Design review of a minibinder against a WbqC-like family protein

This site on a WbqC-like family protein mixes aromatic rings and prolines with positively charged side chains and polar loops. A binder has to cover the nonpolar surface while giving the neighboring polar groups partners in place of water. Both the structures and the effects on binding described here are computed, and none has been tested by experiment.

Target sequence: MRVAIHQPNYFPWSGYFYKMFFCDIFVFLDDVQYSKNSFINRNRIKTPNGASWLTVPVKASMKDKINEVTFAKKDWQIKHIKTLDGNYAKAPYYNKYREELFAKLTEPVSNLAELNINLLKVIAKWLEVPCQFVLSSEIGSNQTGDDRLIDIILKIGGTSYLSGRGGAKYQDENKFLSKGLGFQYYDFTPPLYSQLWGESIPGLSIIDMLFNCGEKSRDILLNK

Starting binder, with 63 residues and three helices: VLSEEQQEKLDEAEEEFEAQGGGDPNDLMQFLMDAFGVDDDSENFDEIFQLIFEAMMDELLFF

Predicted structure:
Amino acid sequence: MRVAIHQPNYFPWSGYFYKMFFCDIFVFLDDVQYSKNSFINRNRIKTPNGASWLTVPVKASMKDKINEVTFAKKDWQIKHIKTLDGNYAKAPYYNKYREELFAKLTEPVSNLAELNINLLKVIAKWLEVPCQFVLSSEIGSNQTGDDRLIDIILKIGGTSYLSGRGGAKYQDENKFLSKGLGFQYYDFTPPLYSQLWGESIPGLSIIDMLFNCGEKSRDILLNK
Amino acid sequence: VLSEEQQEKLDEAEEEFEAQGGGDPNDLMQFLMDAFGVDDDSENFDEIFQLIFEAMMDELLFF
Repeated sequence: MRVAIHQPNYFPWSGYFYKMFFCDIFVFLDDVQYSKNSFINRNRIKTPNGASWLTVPVKASMKDKINEVTFAKKDWQIKHIKTLDGNYAKAPYYNKYREELFAKLTEPVSNLAELNINLLKVIAKWLEVPCQFVLSSEIGSNQTGDDRLIDIILKIGGTSYLSGRGGAKYQDENKFLSKGLGFQYYDFTPPLYSQLWGESIPGLSIIDMLFNCGEKSRDILLNK
Repeated sequence: VLSEEQQEKLDEAEEEFEAQGGGDPNDLMQFLMDAFGVDDDSENFDEIFQLIFEAMMDELLFF
């Protein structure tokens, strides 16, 4: 049983979802300390003037876990909806996803992790992702770093960890192996696809791909 | 693109993060932004965030 583990991000880029096709269980780290100035509350969309950050305004105290972070402003969902409407109205498949996405974006939630996980699950549904999702808060661990990942994998009956190559220098593969776990890498080549507003920009949110490519997004993501 | 001075600052920060071991790409990004002394309130936040993102794309996106 291959396991991938990540913090839940707001509208992450395509590689975040690519990994979900190569694991049996994808664990959301919702109960770790919130990292400010990161991708947990923001990601990039495309505008006529280039890439722009779509950012959830959050309220976090020192040492808040991601599932304890709340929202700093009341009308941020309306602002994000207006921004998406303004930039993606001409995208061929925007109207295919718009209503369900906005329903999920405005669904009452208690914290940033819940928001992100709700959105991640609806996008995973559209991409026909086959893995199971688990929250680290439902498992529990008092470990940190690689030890926390190992503890989670062992507790859910996992047998190997799936890592990206970009994380290789920050993780101690031998720690996983010493606990009897496999350690596997995946390879991802970001696909080219048609975008609005001229030349393609790499590293945009998955929603840019969905709005431009619709049902083809899965095959494009998987390079098929 | 990062200036030579900015690249040296980035390289030092990354080495310090690597020495700590582990983490999530969000933890790496926070560490790098902290090393540049920049947060959401900074006038240059968008510029520095974008520069670090582009320079560290392989590490951050393929984590």

Each candidate makes one edit to the incumbent, the best design so far, and is compared with it. Edited positions always belong to the binder.

The first candidate changes F to Y at position 62, at the end of helix 3, where phenylalanine lies against target W13, F188 and P190. The prediction is about level, and the incumbent stays. Tyrosine loses the W13 contact but keeps the others, along with backbone hydrogen bonds to target R165 and G166, so its hydroxyl seems to add little.

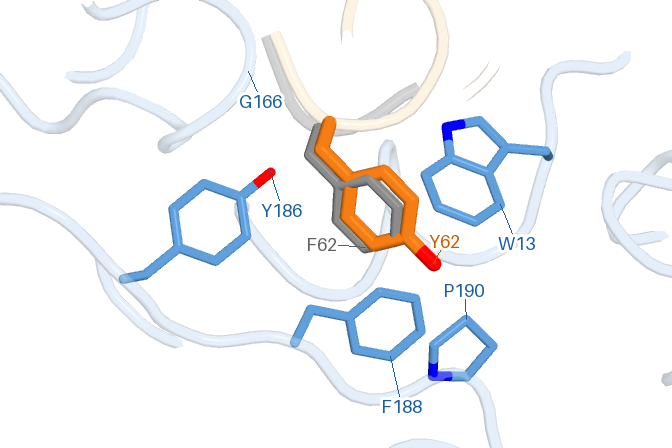
F to Y at position 62, with the old side chain gray, the new one orange, and target residues including W13, F188 and P190 blue. In every panel, a dashed line is a polar contact in that particular model; the text goes by what most predictions agree on, which may be fewer bonds.

L to F at position 60 replaces a helix 3 leucine that rests on target F39. This candidate comes out ahead in the prediction and becomes the incumbent. Phenylalanine meets the same partner, and ring against ring may be the better fit, even though binder D40 loses its salt bridge to target R42.

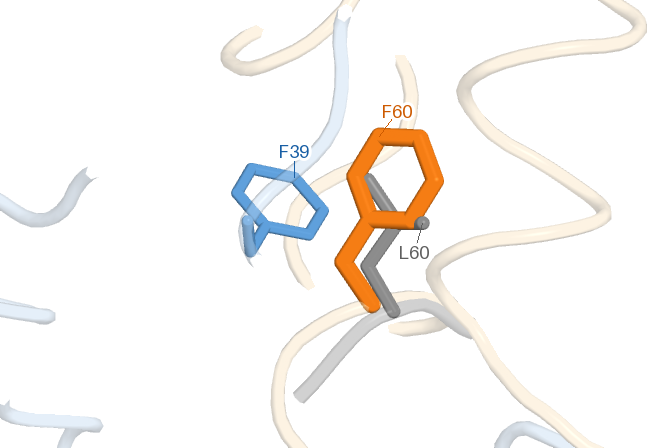
L to F at position 60, beside target F39.

In helix 2, M to R at position 33 alters a side chain touching target N37. The edit is predicted to be very harmful and is dropped. No reliable bound arrangement emerges, so contacts cannot explain the result, though a new positive charge near target K36 and R42 may be unwelcome.

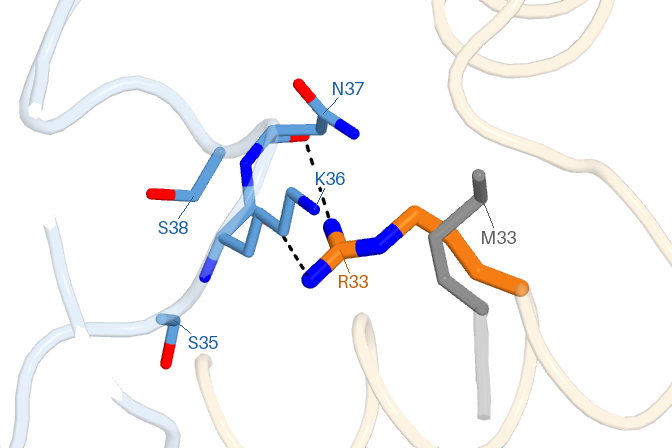
M to R at position 33, with target S35 through S38.

M to W at position 57 enlarges a helix 3 residue that only grazes target R44. The candidate comes out far behind in the prediction. Tryptophan reaches target W13, P190, P202 and G203, but the binder shifts, and its E14 and G22 lose their hydrogen bonds to target Y170. The bulky ring apparently gains local contact at the expense of the overall fit.

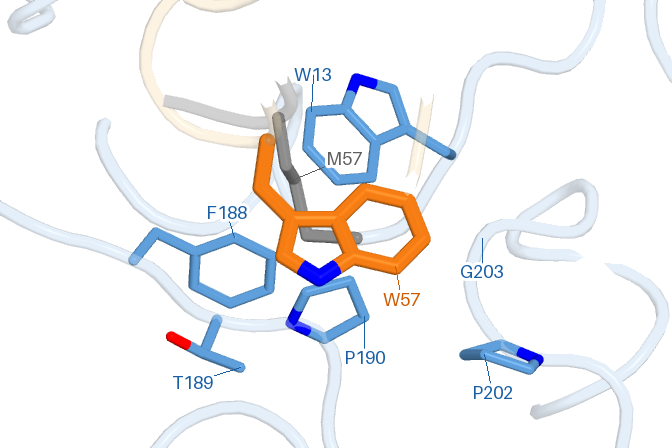
M to W at position 57, with the old binder overlaid on the new pose near target W13, P190, P202 and G203.

D to G at position 39 removes a loop side chain in light contact with target K36 and N37. Predicted binding suffers greatly. Glycine just brushes N37, while binder G22 and D24 lose hydrogen bonds to the target backbone. A looser loop, or the loss of negative charge near K36, could be responsible.

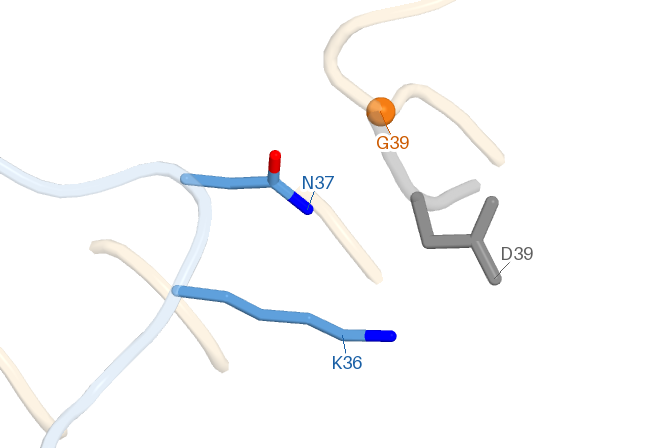
D to G at position 39, beside target K36 and N37.

L to V at position 28 shortens a helix 2 residue lying against target Y170. The prediction puts this candidate behind. Valine still touches the ring, but it probably fills the space less well, and its branching close to the backbone is less suited to a helix.

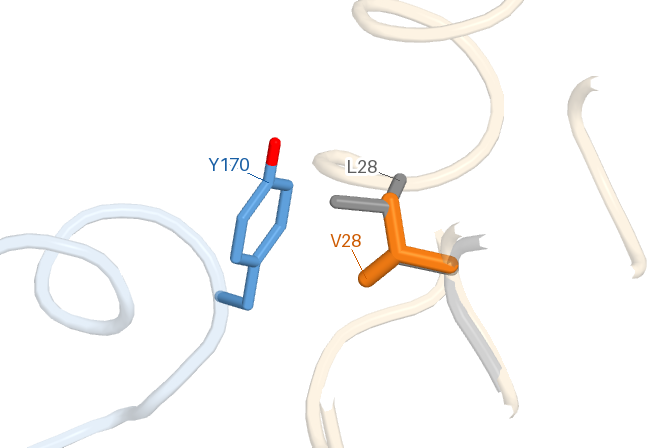
L to V at position 28, beside target Y170.

In helix 1, E to P at position 14 replaces a glutamate that forms a salt bridge with target K169 and a hydrogen bond with Y170. The edit is predicted to be harmful. Proline touches Y170 but makes neither bond, and binder E18 and G22 also lose their hold on that residue. Since proline lacks a backbone NH, distortion of the helix is a plausible cause.

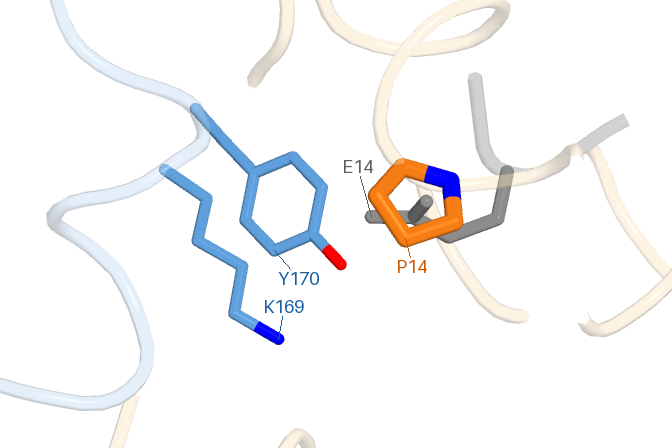
E to P at position 14, with target K169 and Y170.

F to N at position 62 puts a small polar group where the incumbent's ring meets target F188 and P190. The candidate comes out ahead in the prediction, so the new incumbent carries both F60 and N62. Asparagine gives up that packing but keeps the backbone bonds to target R165 and G166, while binder P25 reaches target W13 and binder Q30 reaches target N37. Given that tyrosine changes little here, shedding the ring may let the binder settle better elsewhere.

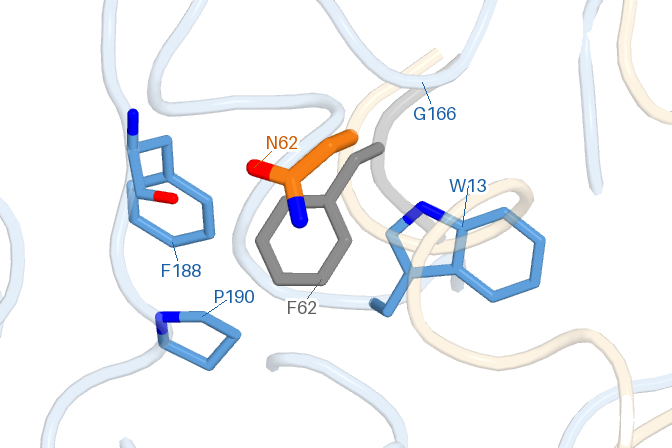
F to N at position 62, with target W13, G166, F188 and P190.

Q to S at position 30 trims a helix 2 residue that touches target S35 and N37 and hydrogen-bonds to the backbone of K36 and N37. The edit is predicted to be harmless but is not kept. Serine retains the S35 and K36 contacts, and new hydrogen bonds from binder N26 and D27 may offset the loss at N37.

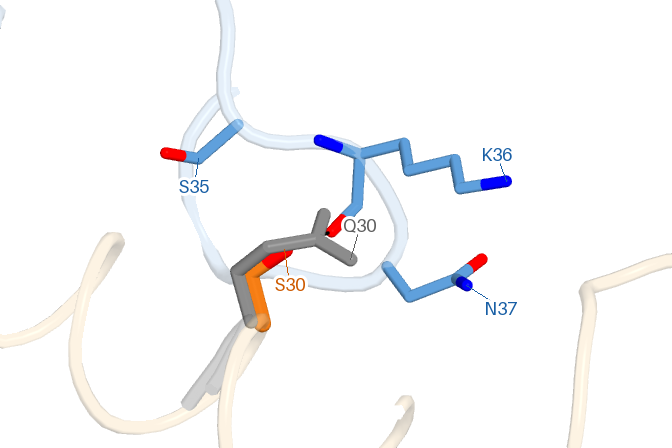
Q to S at position 30, with target S35, K36 and N37.

D to E at position 40 lengthens a loop residue whose backbone bonds to target N37. The prediction hardly moves, and the incumbent stands. Glutamate preserves that bond and touches target K36, while binder D39 loses its own bond to N37, perhaps an even trade.

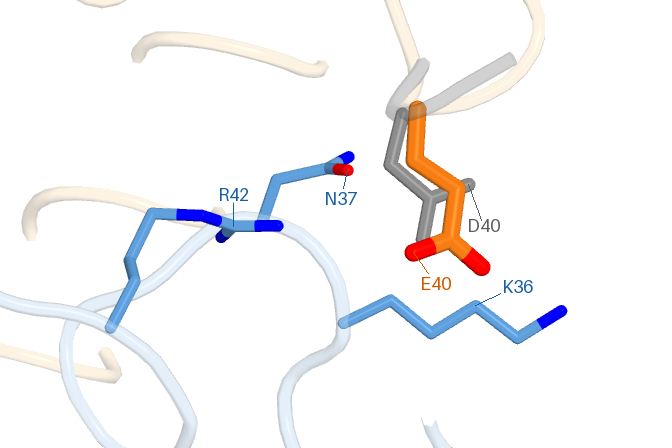
D to E at position 40, with target K36, N37 and R42.

E to R at position 14 reverses the charge of the residue bonded to target K169 and Y170. The candidate ties in the prediction and is set aside. Arginine only rests against Y170, and binder E59 picks up a hydrogen bond to that tyrosine. The original salt bridge seems dispensable, which supports a backbone explanation for the proline result.

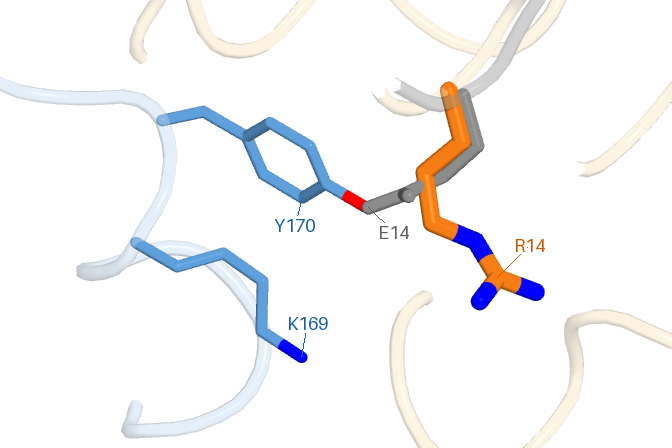
E to R at position 14, with target K169 and Y170.

A helical turn along, E to K at position 18 changes a side chain lying against target K169 and Y170. This is predicted to be harmless, with no gain to carry forward. Lysine keeps both contacts, suggesting that reach matters more here than charge.

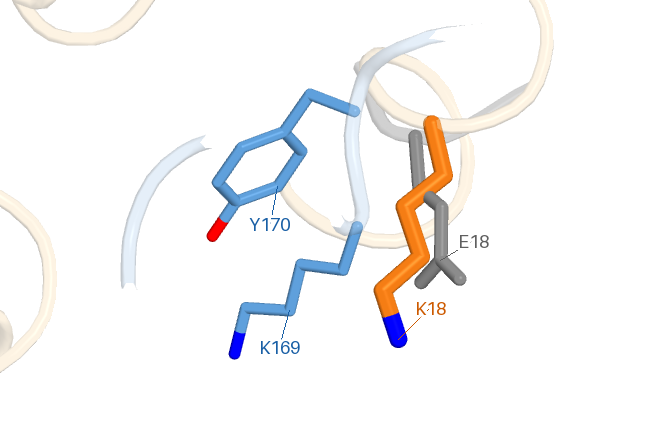
E to K at position 18, with target K169 and Y170.

L to K at position 61 replaces a helix 3 leucine nestled against target W13, P190 and G203. The candidate falls far behind in the prediction. Lysine still meets W13 and P190 but loses G203, and binder P25 parts from W13. The likely cost is stripping water from a charged group to place it on a nonpolar patch.

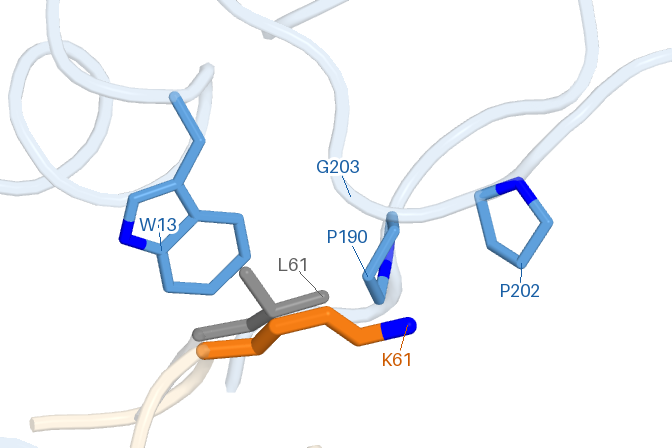
L to K at position 61, with target W13, P190, P202 and G203.

E to D at position 18 keeps the charge but shortens the side chain that touches target K169 and Y170. The edit is predicted to be harmful. Aspartate reaches only Y170, and binder Q30 and D39 lose bonds to target N37. Together with the tolerated lysine, this points to a need for length, although aspartate's weaker preference for helices may contribute.

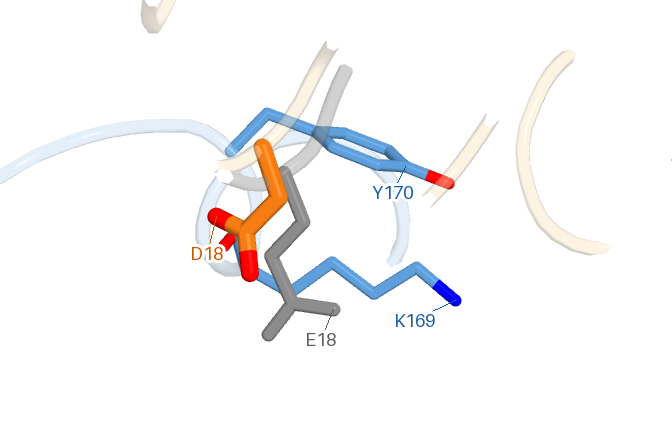
E to D at position 18, with target K169 and Y170.

Q to D at position 30 introduces an acid where glutamine contacts target S35, K36 and N37. The two designs come out about even in the prediction, so glutamine stays. Aspartate keeps S35 and moves its hydrogen bonding onto N37, while binder D39 loses its bond there. This target loop appears to accept several polar arrangements.

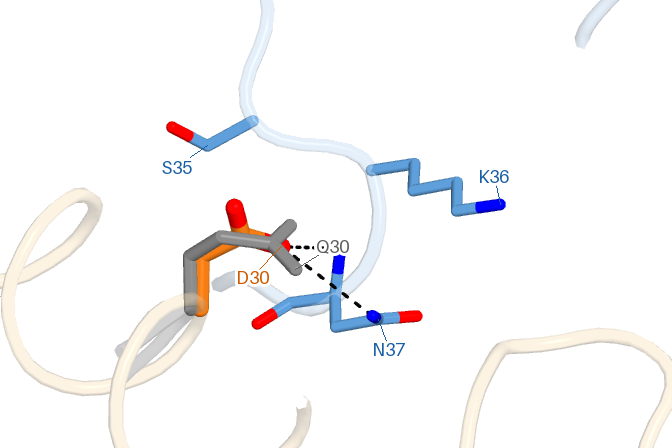
Q to D at position 30, with target S35, K36 and N37.

F to V at position 17 removes a helix 1 ring that sits against target Y170. In the prediction, the candidate trails by a wide margin. Valine still touches Y170, and binder E18 even gains a salt bridge to target K169. Presumably neither replaces the broad surface of phenylalanine, which may also brace the binder's fold.

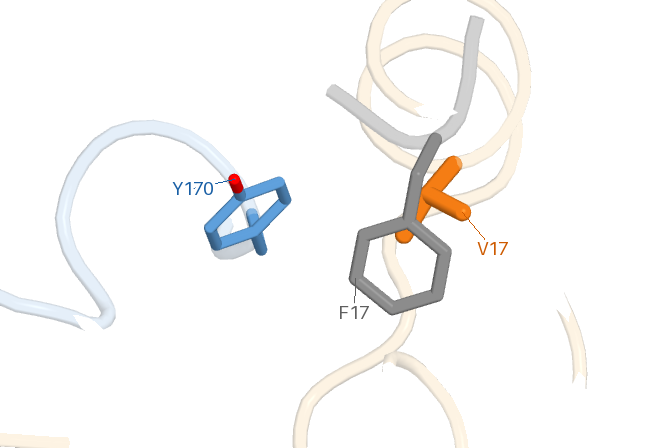
F to V at position 17, beside target Y170.

E to K at position 14 again replaces the glutamate bonded to target K169 and Y170. The edit is predicted to be harmless, and the incumbent is unchanged. Lysine sits close to the like charge of K169, but binder E59 takes up a hydrogen bond to Y170, as it does in the arginine candidate, and may compensate.

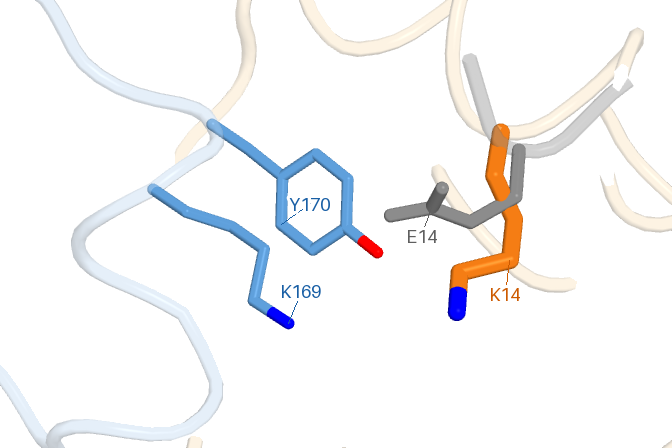
E to K at position 14, with target K169 and Y170.

D to Y at position 24 changes a loop residue that touches target Q7 and hydrogen-bonds to its backbone. The candidate comes out behind in the prediction. Tyrosine contacts target Q7, L29 and L149, but that hydrogen bond disappears, as does the backbone bond between binder G22 and target Y170. Making room for the ring probably disturbs the binder's loop.

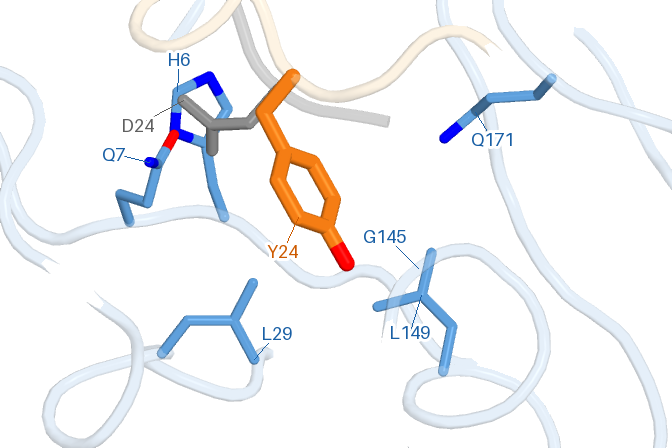
D to Y at position 24, with target residues including Q7, L29 and L149.

The best design overall carries L to F at position 60 and F to N at position 62. It comes out far ahead of the start in the prediction, and its interface is modeled with confidence.

Final sequence: VLSEEQQEKLDEAEEEFEAQGGGDPNDLMQFLMDAFGVDDDSENFDEIFQLIFEAMMDEFLNF

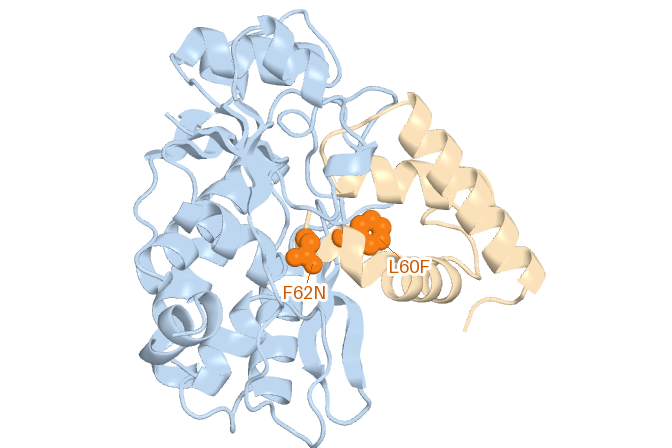
The final complex, with the target pale blue, the binder pale orange, and side chains that differ from the start as orange spheres.

The predictions favor a binder that covers the target's aromatic residues with well-fitted nonpolar side chains: phenylalanine at position 17 and leucine at 28 against Y170, phenylalanine at 60 against F39 and W13, and leucine at 61 against W13 and P190. Binder F49 and F53 also cover target F39 and W53, and binder N26 bonds to target Q7 and N9, though no edit tests them.

Around this packing, the predictions prefer asparagine over either ring tried at position 62, a long side chain at 18, and the existing aspartates at 24 and 39. Positions 14 and 18 accept either charge, position 30 accepts different polar groups, and position 40 takes either acid. They disfavor positive replacements at 33 and 61, proline at 14, glycine at 39, valine at 17 and 28, and large rings at 24 and 57, where new contacts come with lost hydrogen bonding to target Y170.